A tryptophan flanked by methionines, leucines and phenylalanines marked a largely helical site on an ArsR-family transcriptional regulator from an uncultured archaeon. The binder was a nanobody, numbered sequentially along its chain rather than by an antibody convention.

Target sequence: MRMNSGPLDEDVLVGTRKRIYEYIRKHPGCYFREIARDLKIAHGDLQYNLNRLEKLGYIVSKKKRLFKHFFVNESMNAQDQALMESFSHETEREIIFLLLKGGNLSNNEMSRLLKLSPPTVSWHVKRLLEAGLVERVQDDRNVKFKLSVSPEKVEQFMMQYRAGFFEKLVDRFMDMWMDLSNFKKSDKNDKRD

Starting nanobody: QVQLVETGGGLVQPGGSLRLSCAASGFTEVIILEGWARQVPGKGLEWVSYIFFYLTPFYQDSVKGRFTISRDNAKSTVYLQMNSLKPEDTAVYYCATLTLTGSSLGEIASWGQGTQVTVSS

Structure prediction before any mutation:
Amino acid sequence: MRMNSGPLDEDVLVGTRKRIYEYIRKHPGCYFREIARDLKIAHGDLQYNLNRLEKLGYIVSKKKRLFKHFFVNESMNAQDQALMESFSHETEREIIFLLLKGGNLSNNEMSRLLKLSPPTVSWHVKRLLEAGLVERVQDDRNVKFKLSVSPEKVEQFMMQYRAGFFEKLVDRFMDMWMDLSNFKKSDKNDKRD
Amino acid sequence: QVQLVETGGGLVQPGGSLRLSCAASGFTEVIILEGWARQVPGKGLEWVSYIFFYLTPFYQDSVKGRFTISRDNAKSTVYLQMNSLKPEDTAVYYCATLTLTGSSLGEIASWGQGTQVTVSS
Repeated sequence: MRMNSGPLDEDVLVGTRKRIYEYIRKHPGCYFREIARDLKIAHGDLQYNLNRLEKLGYIVSKKKRLFKHFFVNESMNAQDQALMESFSHETEREIIFLLLKGGNLSNNEMSRLLKLSPPTVSWHVKRLLEAGLVERVQDDRNVKFKLSVSPEKVEQFMMQYRAGFFEKLVDRFMDMWMDLSNFKKSDKNDKRD
Repeated sequence: QVQLVETGGGLVQPGGSLRLSCAASGFTEVIILEGWARQVPGKGLEWVSYIFFYLTPFYQDSVKGRFTISRDNAKSTVYLQMNSLKPEDTAVYYCATLTLTGSSLGEIASWGQGTQVTVSS
């Protein structure tokens, strides 16, 4: 699953990026120069963060005359925002998928399935807990975790906001059938791992 | 390693019904897609139906309205209810999964041995 791990897999709404988002929330329709001036952010850094916020669906821009004006994406509720942020991080995305399939899992079970150290998994689980996407299950002998969001909500989010990822998975699944046909003809003992 | 076992095939008359089962065992990976394909005599392998994250079904146009895919998570089993069967539905039906491995940066496909469905008078 870790196909798209990159330097921006960390929490999107922290530090400077969070300050920019909150500014836009408080000043709907603001434009670039206002943000840069009021928050004292260098233009390159501001451009980068605005591009990320828009690409991830936190804000939208509308062109009025010659300038872009920025707005919070009003169609994205708090739960969608949490999902969008967590899905930008490969490990948190994979934890969400594991909990969709397996229900309640312990840190050790997730560590084994992801082939990551327990401290690494614990770090990411803590972020999911803070985001309200995961909760602890009451089990005196074993601490386990489950999704706080419904499977339907995660699926709707994937189709609505991560359509490209969903389509890639479907395309891979369709290609698998073609591969299966070729391997079944050429190798009687061949099964895909 | 994921093992898939298909059951429920057989001989049925046109207009009849069959229910195929695909039991999955021996896996520790996250299943993201699970579904059915069929090998029609004289034609290649074609997909029939799949289910995304155990929730949303998708169907090939030729079976839409006649076939229903469903899943029993407690039994790790996917079903294909086939109604209003036609001679052209005659095929070997395979179930398959697409899983994500915990350490893999890719997808793993697994499939079963297949079960024969014959629709004939």

All structures and outcomes were computed, and none was tested by experiment. Each design made substitutions in the nanobody and was compared with the parent sequence, the best one up to that point.

## Design 1

With G102R and A109W engineered into CDR3, the target was predicted to find the binder a looser partner. Binder G102 had grazed target E94, L113 and L114, and A109 had rested on target M176. Either large replacement might have crowded the interface, but no reliable pose emerged to show this.

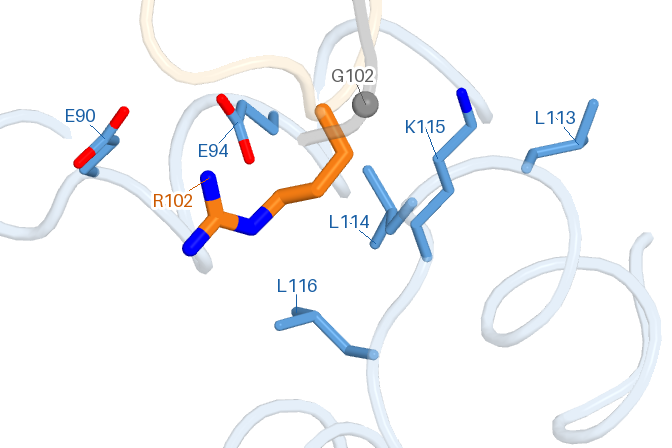
G102R near target E94, L113 and L114, with the old side chain gray, the new one orange and target residues blue. These views use one predicted model apiece and draw its polar contacts as dashes; the description keeps to bonds found in a majority of the models.

## Design 2

For the T97N and S104A variant, predicted affinity held roughly steady. These CDR3 positions stayed peripheral, 97 brushing target F173 and M176, and 104 brushing target E94. The parent sequence was retained.

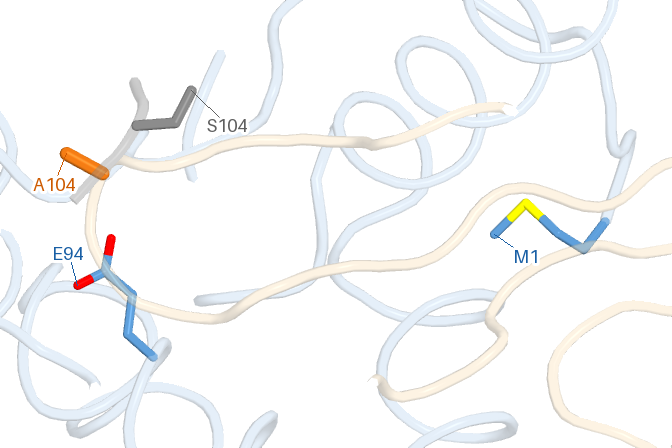
S104A beside target M1 and E94.

## Design 3

V30T in CDR1 drew a prediction of better binding and was carried forward. Valine had lain against target F97 and L98, whereas threonine met target L113 in a shifted pose. Binder I32 moved from target L169 to F97, and I31 gained a backbone hydrogen bond to target K101. The benefit plausibly came from this reseating of the loop.

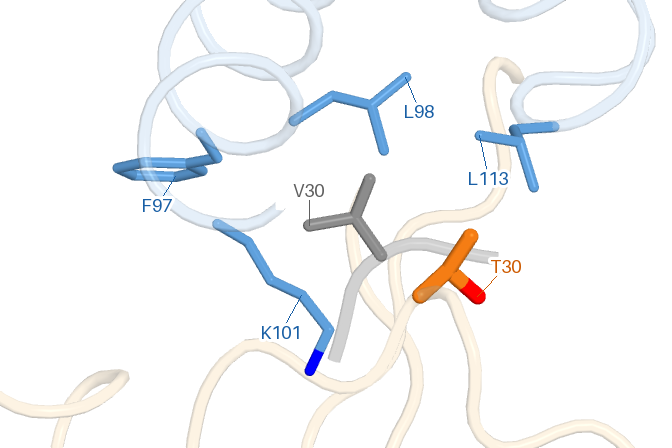
V30T among target F97, L98, K101 and L113.

## Design 4

The predicted effect of F53L and Y54V in CDR2 was an improvement, and both entered the parent sequence. Leucine kept the phenylalanine's contacts with target F97, L100 and K101. Valine reached target P151, where tyrosine had only skimmed K101. The pose shifted again, bringing binder L33 onto target L169. Smaller aliphatic groups may have fitted more closely, though neither was tested alone.

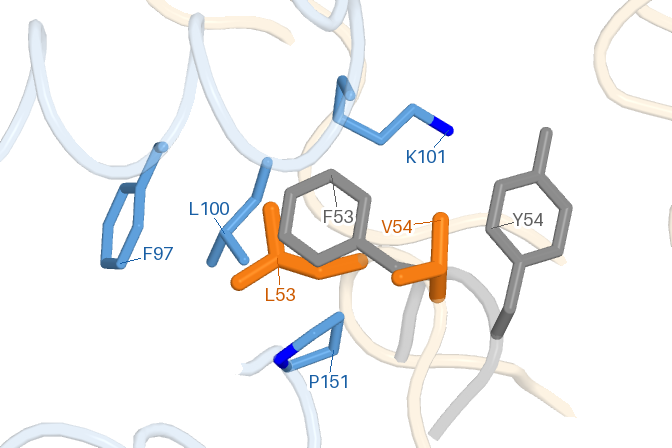
F53L and Y54V with target F97, L100, K101 and P151.

## Design 5

I31S in CDR1 and E107D in CDR3 together had an essentially neutral influence on modelled binding and were not kept. Position 31 went from slight contact with target K101 to a backbone hydrogen bond. The shorter aspartate lost the glutamate's salt bridge and backbone hydrogen bond to target R172, apparently at little cost.

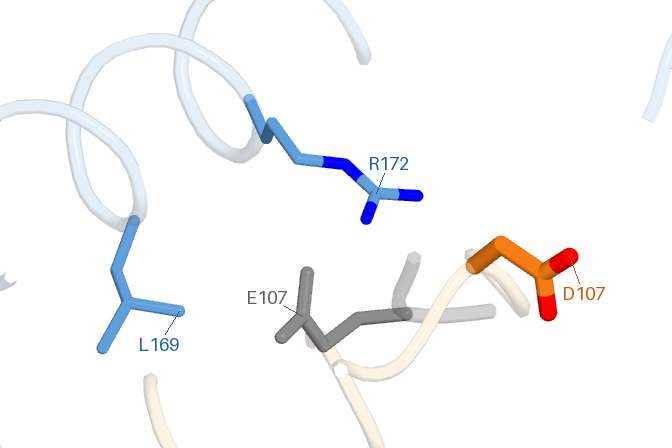
E107D beside target L169 and R172.

## Design 6

L55I and E107W were expected to render the binder far less potent at binding. In CDR2, L55 had pressed against target P151 and E155, but isoleucine scarcely reached E155. Tryptophan traded the pairing with target R172 for nonpolar contact with target F97 and L169. Branching at 55, or bulk and lost charge at 107, could have been responsible.

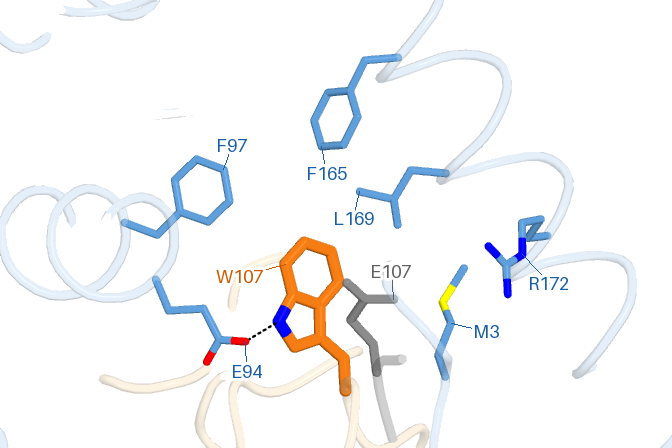
E107W with target F97, L169 and R172.

## Design 7

Given L53F and E107D, the binder was predicted to be a much looser partner. Phenylalanine retained target F97 but lost the leucine's contacts with target L100 and K101, while aspartate kept a salt bridge to target R172. Because E107D had been tolerated in design 5, the restored ring was the likelier cause.

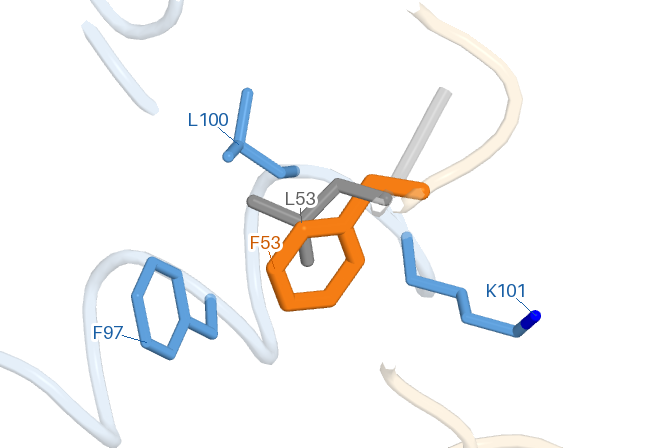
L53F against target F97, L100 and K101.

## Design 8

For the T30V, L53F and E107A variant, predicted affinity declined steeply. The substitutions replaced binder residues that had engaged target L113, the F97 patch and R172, respectively. No dependable pose was obtained, so the loss could not be apportioned.

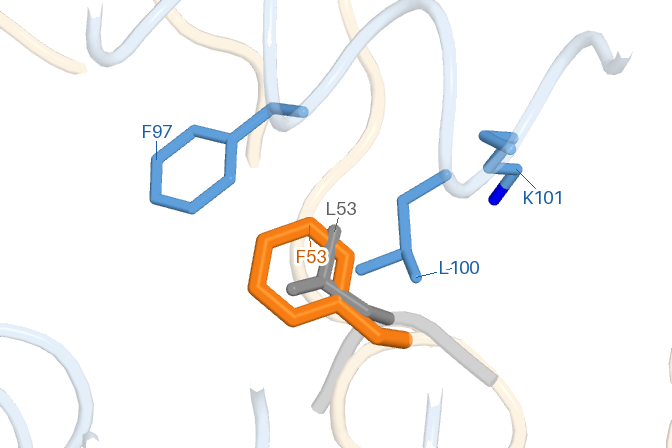
L53F with target F97, L100 and K101.

## Design 9

I31W and E34W in CDR1 were forecast to bind far worse. Both original residues had lightly touched target K101. W31 found no stable partner, W34 only skimmed target F173, and binder T30 and F52 lost target L113 and F97, respectively. The large rings seemed to disturb their neighbours while adding little.

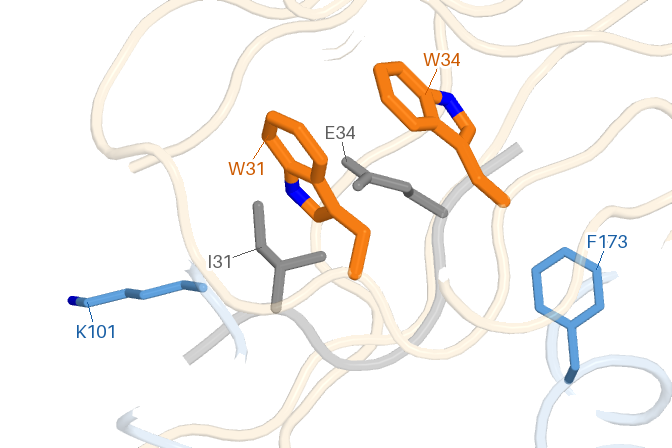
I31W and E34W near target K101 and F173.

## Design 10

The computed effect of F52V and F58M in CDR2 was a reduction in binding. Binder F52 had spanned target F97, M158, F166 and L169, of which valine kept only F166. Methionine lost the contact F58 had made with target F166. This hydrophobic patch appeared to suit broad aromatic faces.

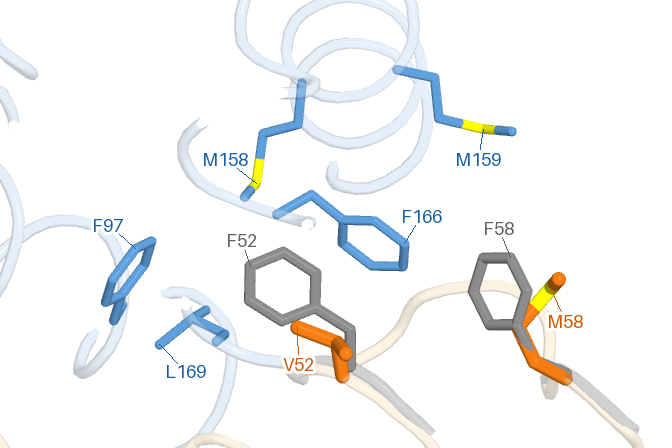
F52V and F58M with target F97, M158, F166 and L169.

## Design 11

A96V and L100R in CDR3 strongly disfavored binding in the model. Binder A96 had nestled against target F173, M176 and W177, and binder L100 against target E94 and L98. Crowding at 96 or a buried charge at 100 was conceivable, but the variant's pose was too uncertain to tell.

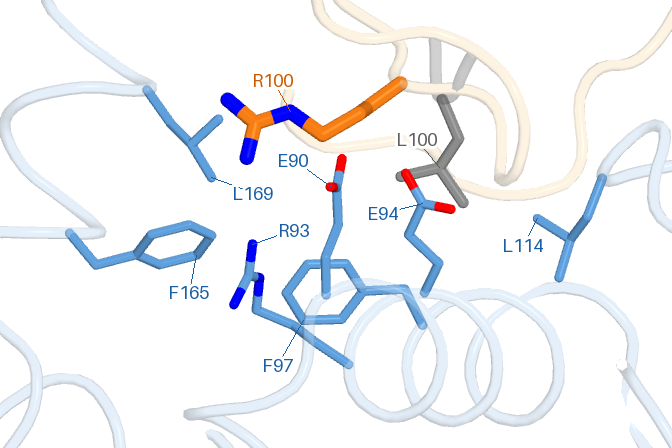
L100R, laid onto the earlier design's pose, near target E94, F97 and L169.

## Design 12

I31S alone was expected to leave the binder about equally potent. The backbone hydrogen bond to target K101 reappeared, but gains and losses elsewhere may have cancelled: binder V54 gained target K101, for example, while T30 lost target L113. The parent sequence stood.

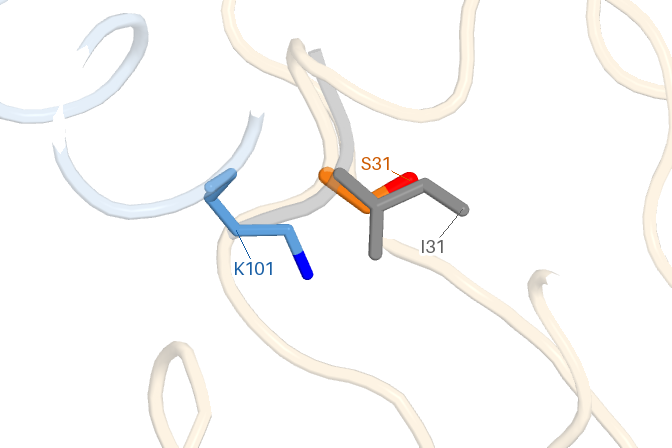
I31S beside target K101.

## Design 13

With I31S and P57T introduced, the target was predicted to find the binder a tighter partner, and both were adopted. S31 again bonded through the backbone to target K101, while neither proline nor threonine at 57 held a target contact. Comparison with design 12 implicated P57T, at least alongside S31. The contacts did not explain the gain, though removing proline may have relaxed CDR2.

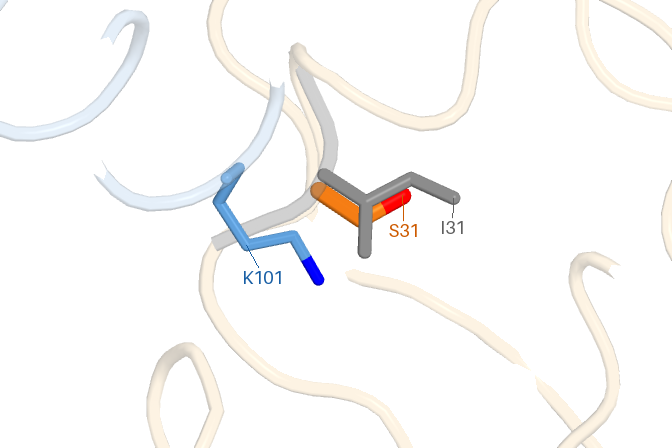
I31S with target K101.

## Design 14

For the L33S and L100I variant, modelled affinity fell sharply. In CDR1, L33 had covered target L169, V170 and F173, whereas serine kept only F173. Binder position 100 merely lost a faint contact with target E94. Placing a small polar group on that hydrophobic surface was probably the greater cost.

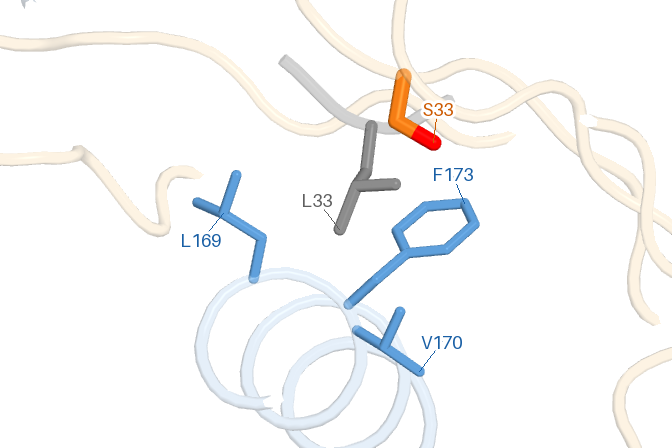
L33S facing target L169, V170 and F173.

## Design 15

E29L, I32V and T99S drew a prediction of better binding and all joined the parent sequence. In CDR1, L29 added target K101 to the glutamate's contact with target G102, and V32 added target L169 to the isoleucine's contact with F97. Position 99 in CDR3 stayed out of contact, while framework N73 gained a hydrogen bond to the target K101 backbone. Closer CDR1 packing was a plausible reason, but no substitution was isolated.

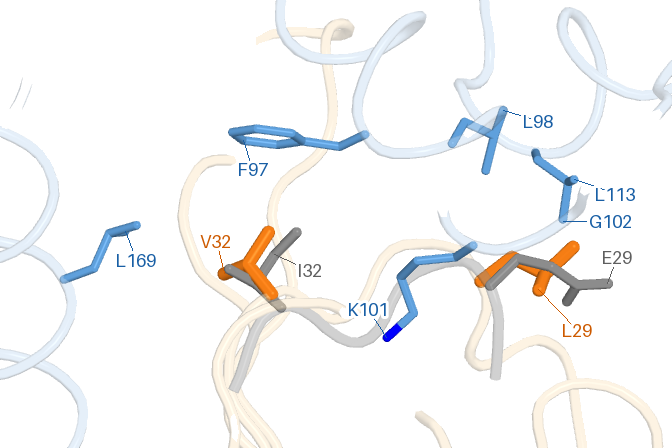
E29L and I32V with target F97, K101, G102 and L169.

## Design 16

The predicted effect of E34I was a reduction in binding. By this stage binder E34 formed a salt bridge with target K101, whereas isoleucine only grazed target F173. Binder S31 also lost a hydrogen bond to the lysine. As with tryptophan in design 9, a nonpolar group seemed a poor replacement for the carboxylate.

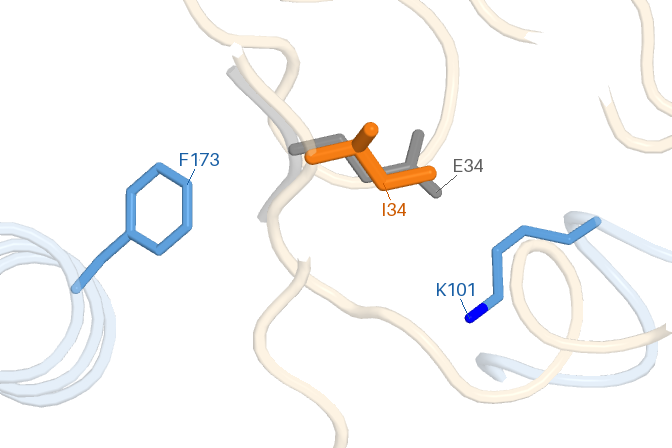
E34I near target K101 and F173.

## Design 17

F27M in CDR1 and F58L in CDR2 disfavored binding in the model. The phenylalanines had leaned on target L113 and F166, respectively, and neither replacement held a lasting contact. Position 58 had thus lost its partner as both methionine and leucine, although each time alongside another substitution.

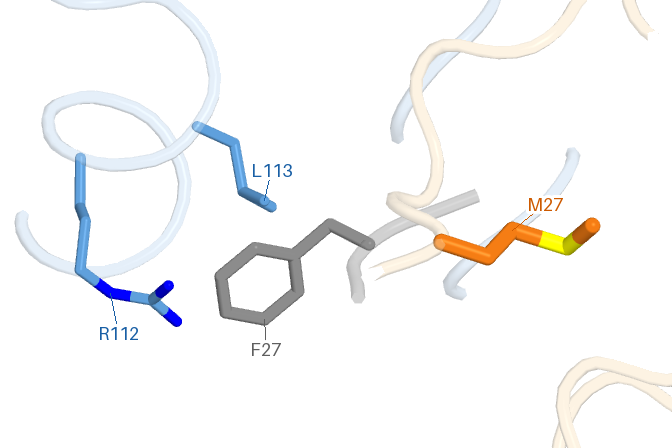
F27M beside target R112 and L113.

## What the target favored

Design 15 was the best overall, with a confidently modelled interface and far better predicted binding than the start. It carried E29L, V30T, I31S, I32V, F53L, Y54V, P57T and T99S.

Final nanobody: QVQLVETGGGLVQPGGSLRLSCAASGFTLTSVLEGWARQVPGKGLEWVSYIFLVLTTFYQDSVKGRFTISRDNAKSTVYLQMNSLKPEDTAVYYCATLSLTGSSLGEIASWGQGTQVTVSS

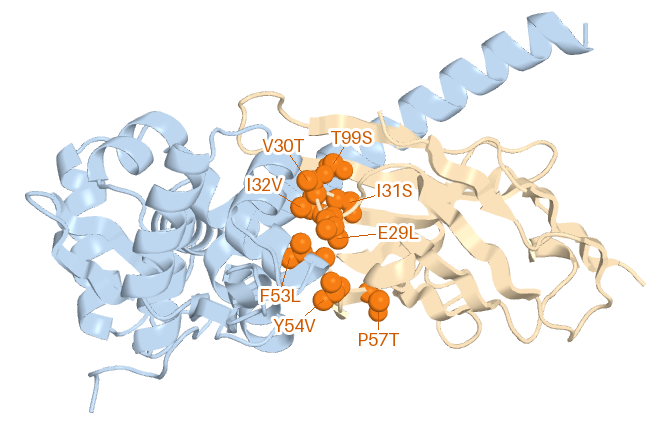
The final complex, with the target pale blue, the binder pale orange and side chains differing from the start as orange spheres.

The predictions favored broad hydrophobic coverage of the target from F166 to L180. Binder L33, Y50 and L98 met target F173, while A37, L45, Y94 and A96 surrounded target W177, though most of these were never varied. Aromatic rings were preferred at binder 52 and 58, against target F166, and at 27, against L113. Modest aliphatic groups suited 32, 53 and 54, near target F97 and L100, as did leucine at 29 and 55.

Polar contacts completed the modelled interface. Target K101 was served by binder S31 and an acid at 34, target E155 by hydrogen bonds from binder 54 to 56, and target R172 by an acid at 107, where aspartate could be tolerated. Threonine was favored at 30 and, alongside S31, at 57.

The predictions argued against a nonpolar residue at 34. Less certainly, because the substitutions came in groups, they discouraged phenylalanine at 53 beside V54, serine at 33, loss of the aromatic rings, and tryptophan or arginine at the CDR1 and CDR3 positions where these were tried.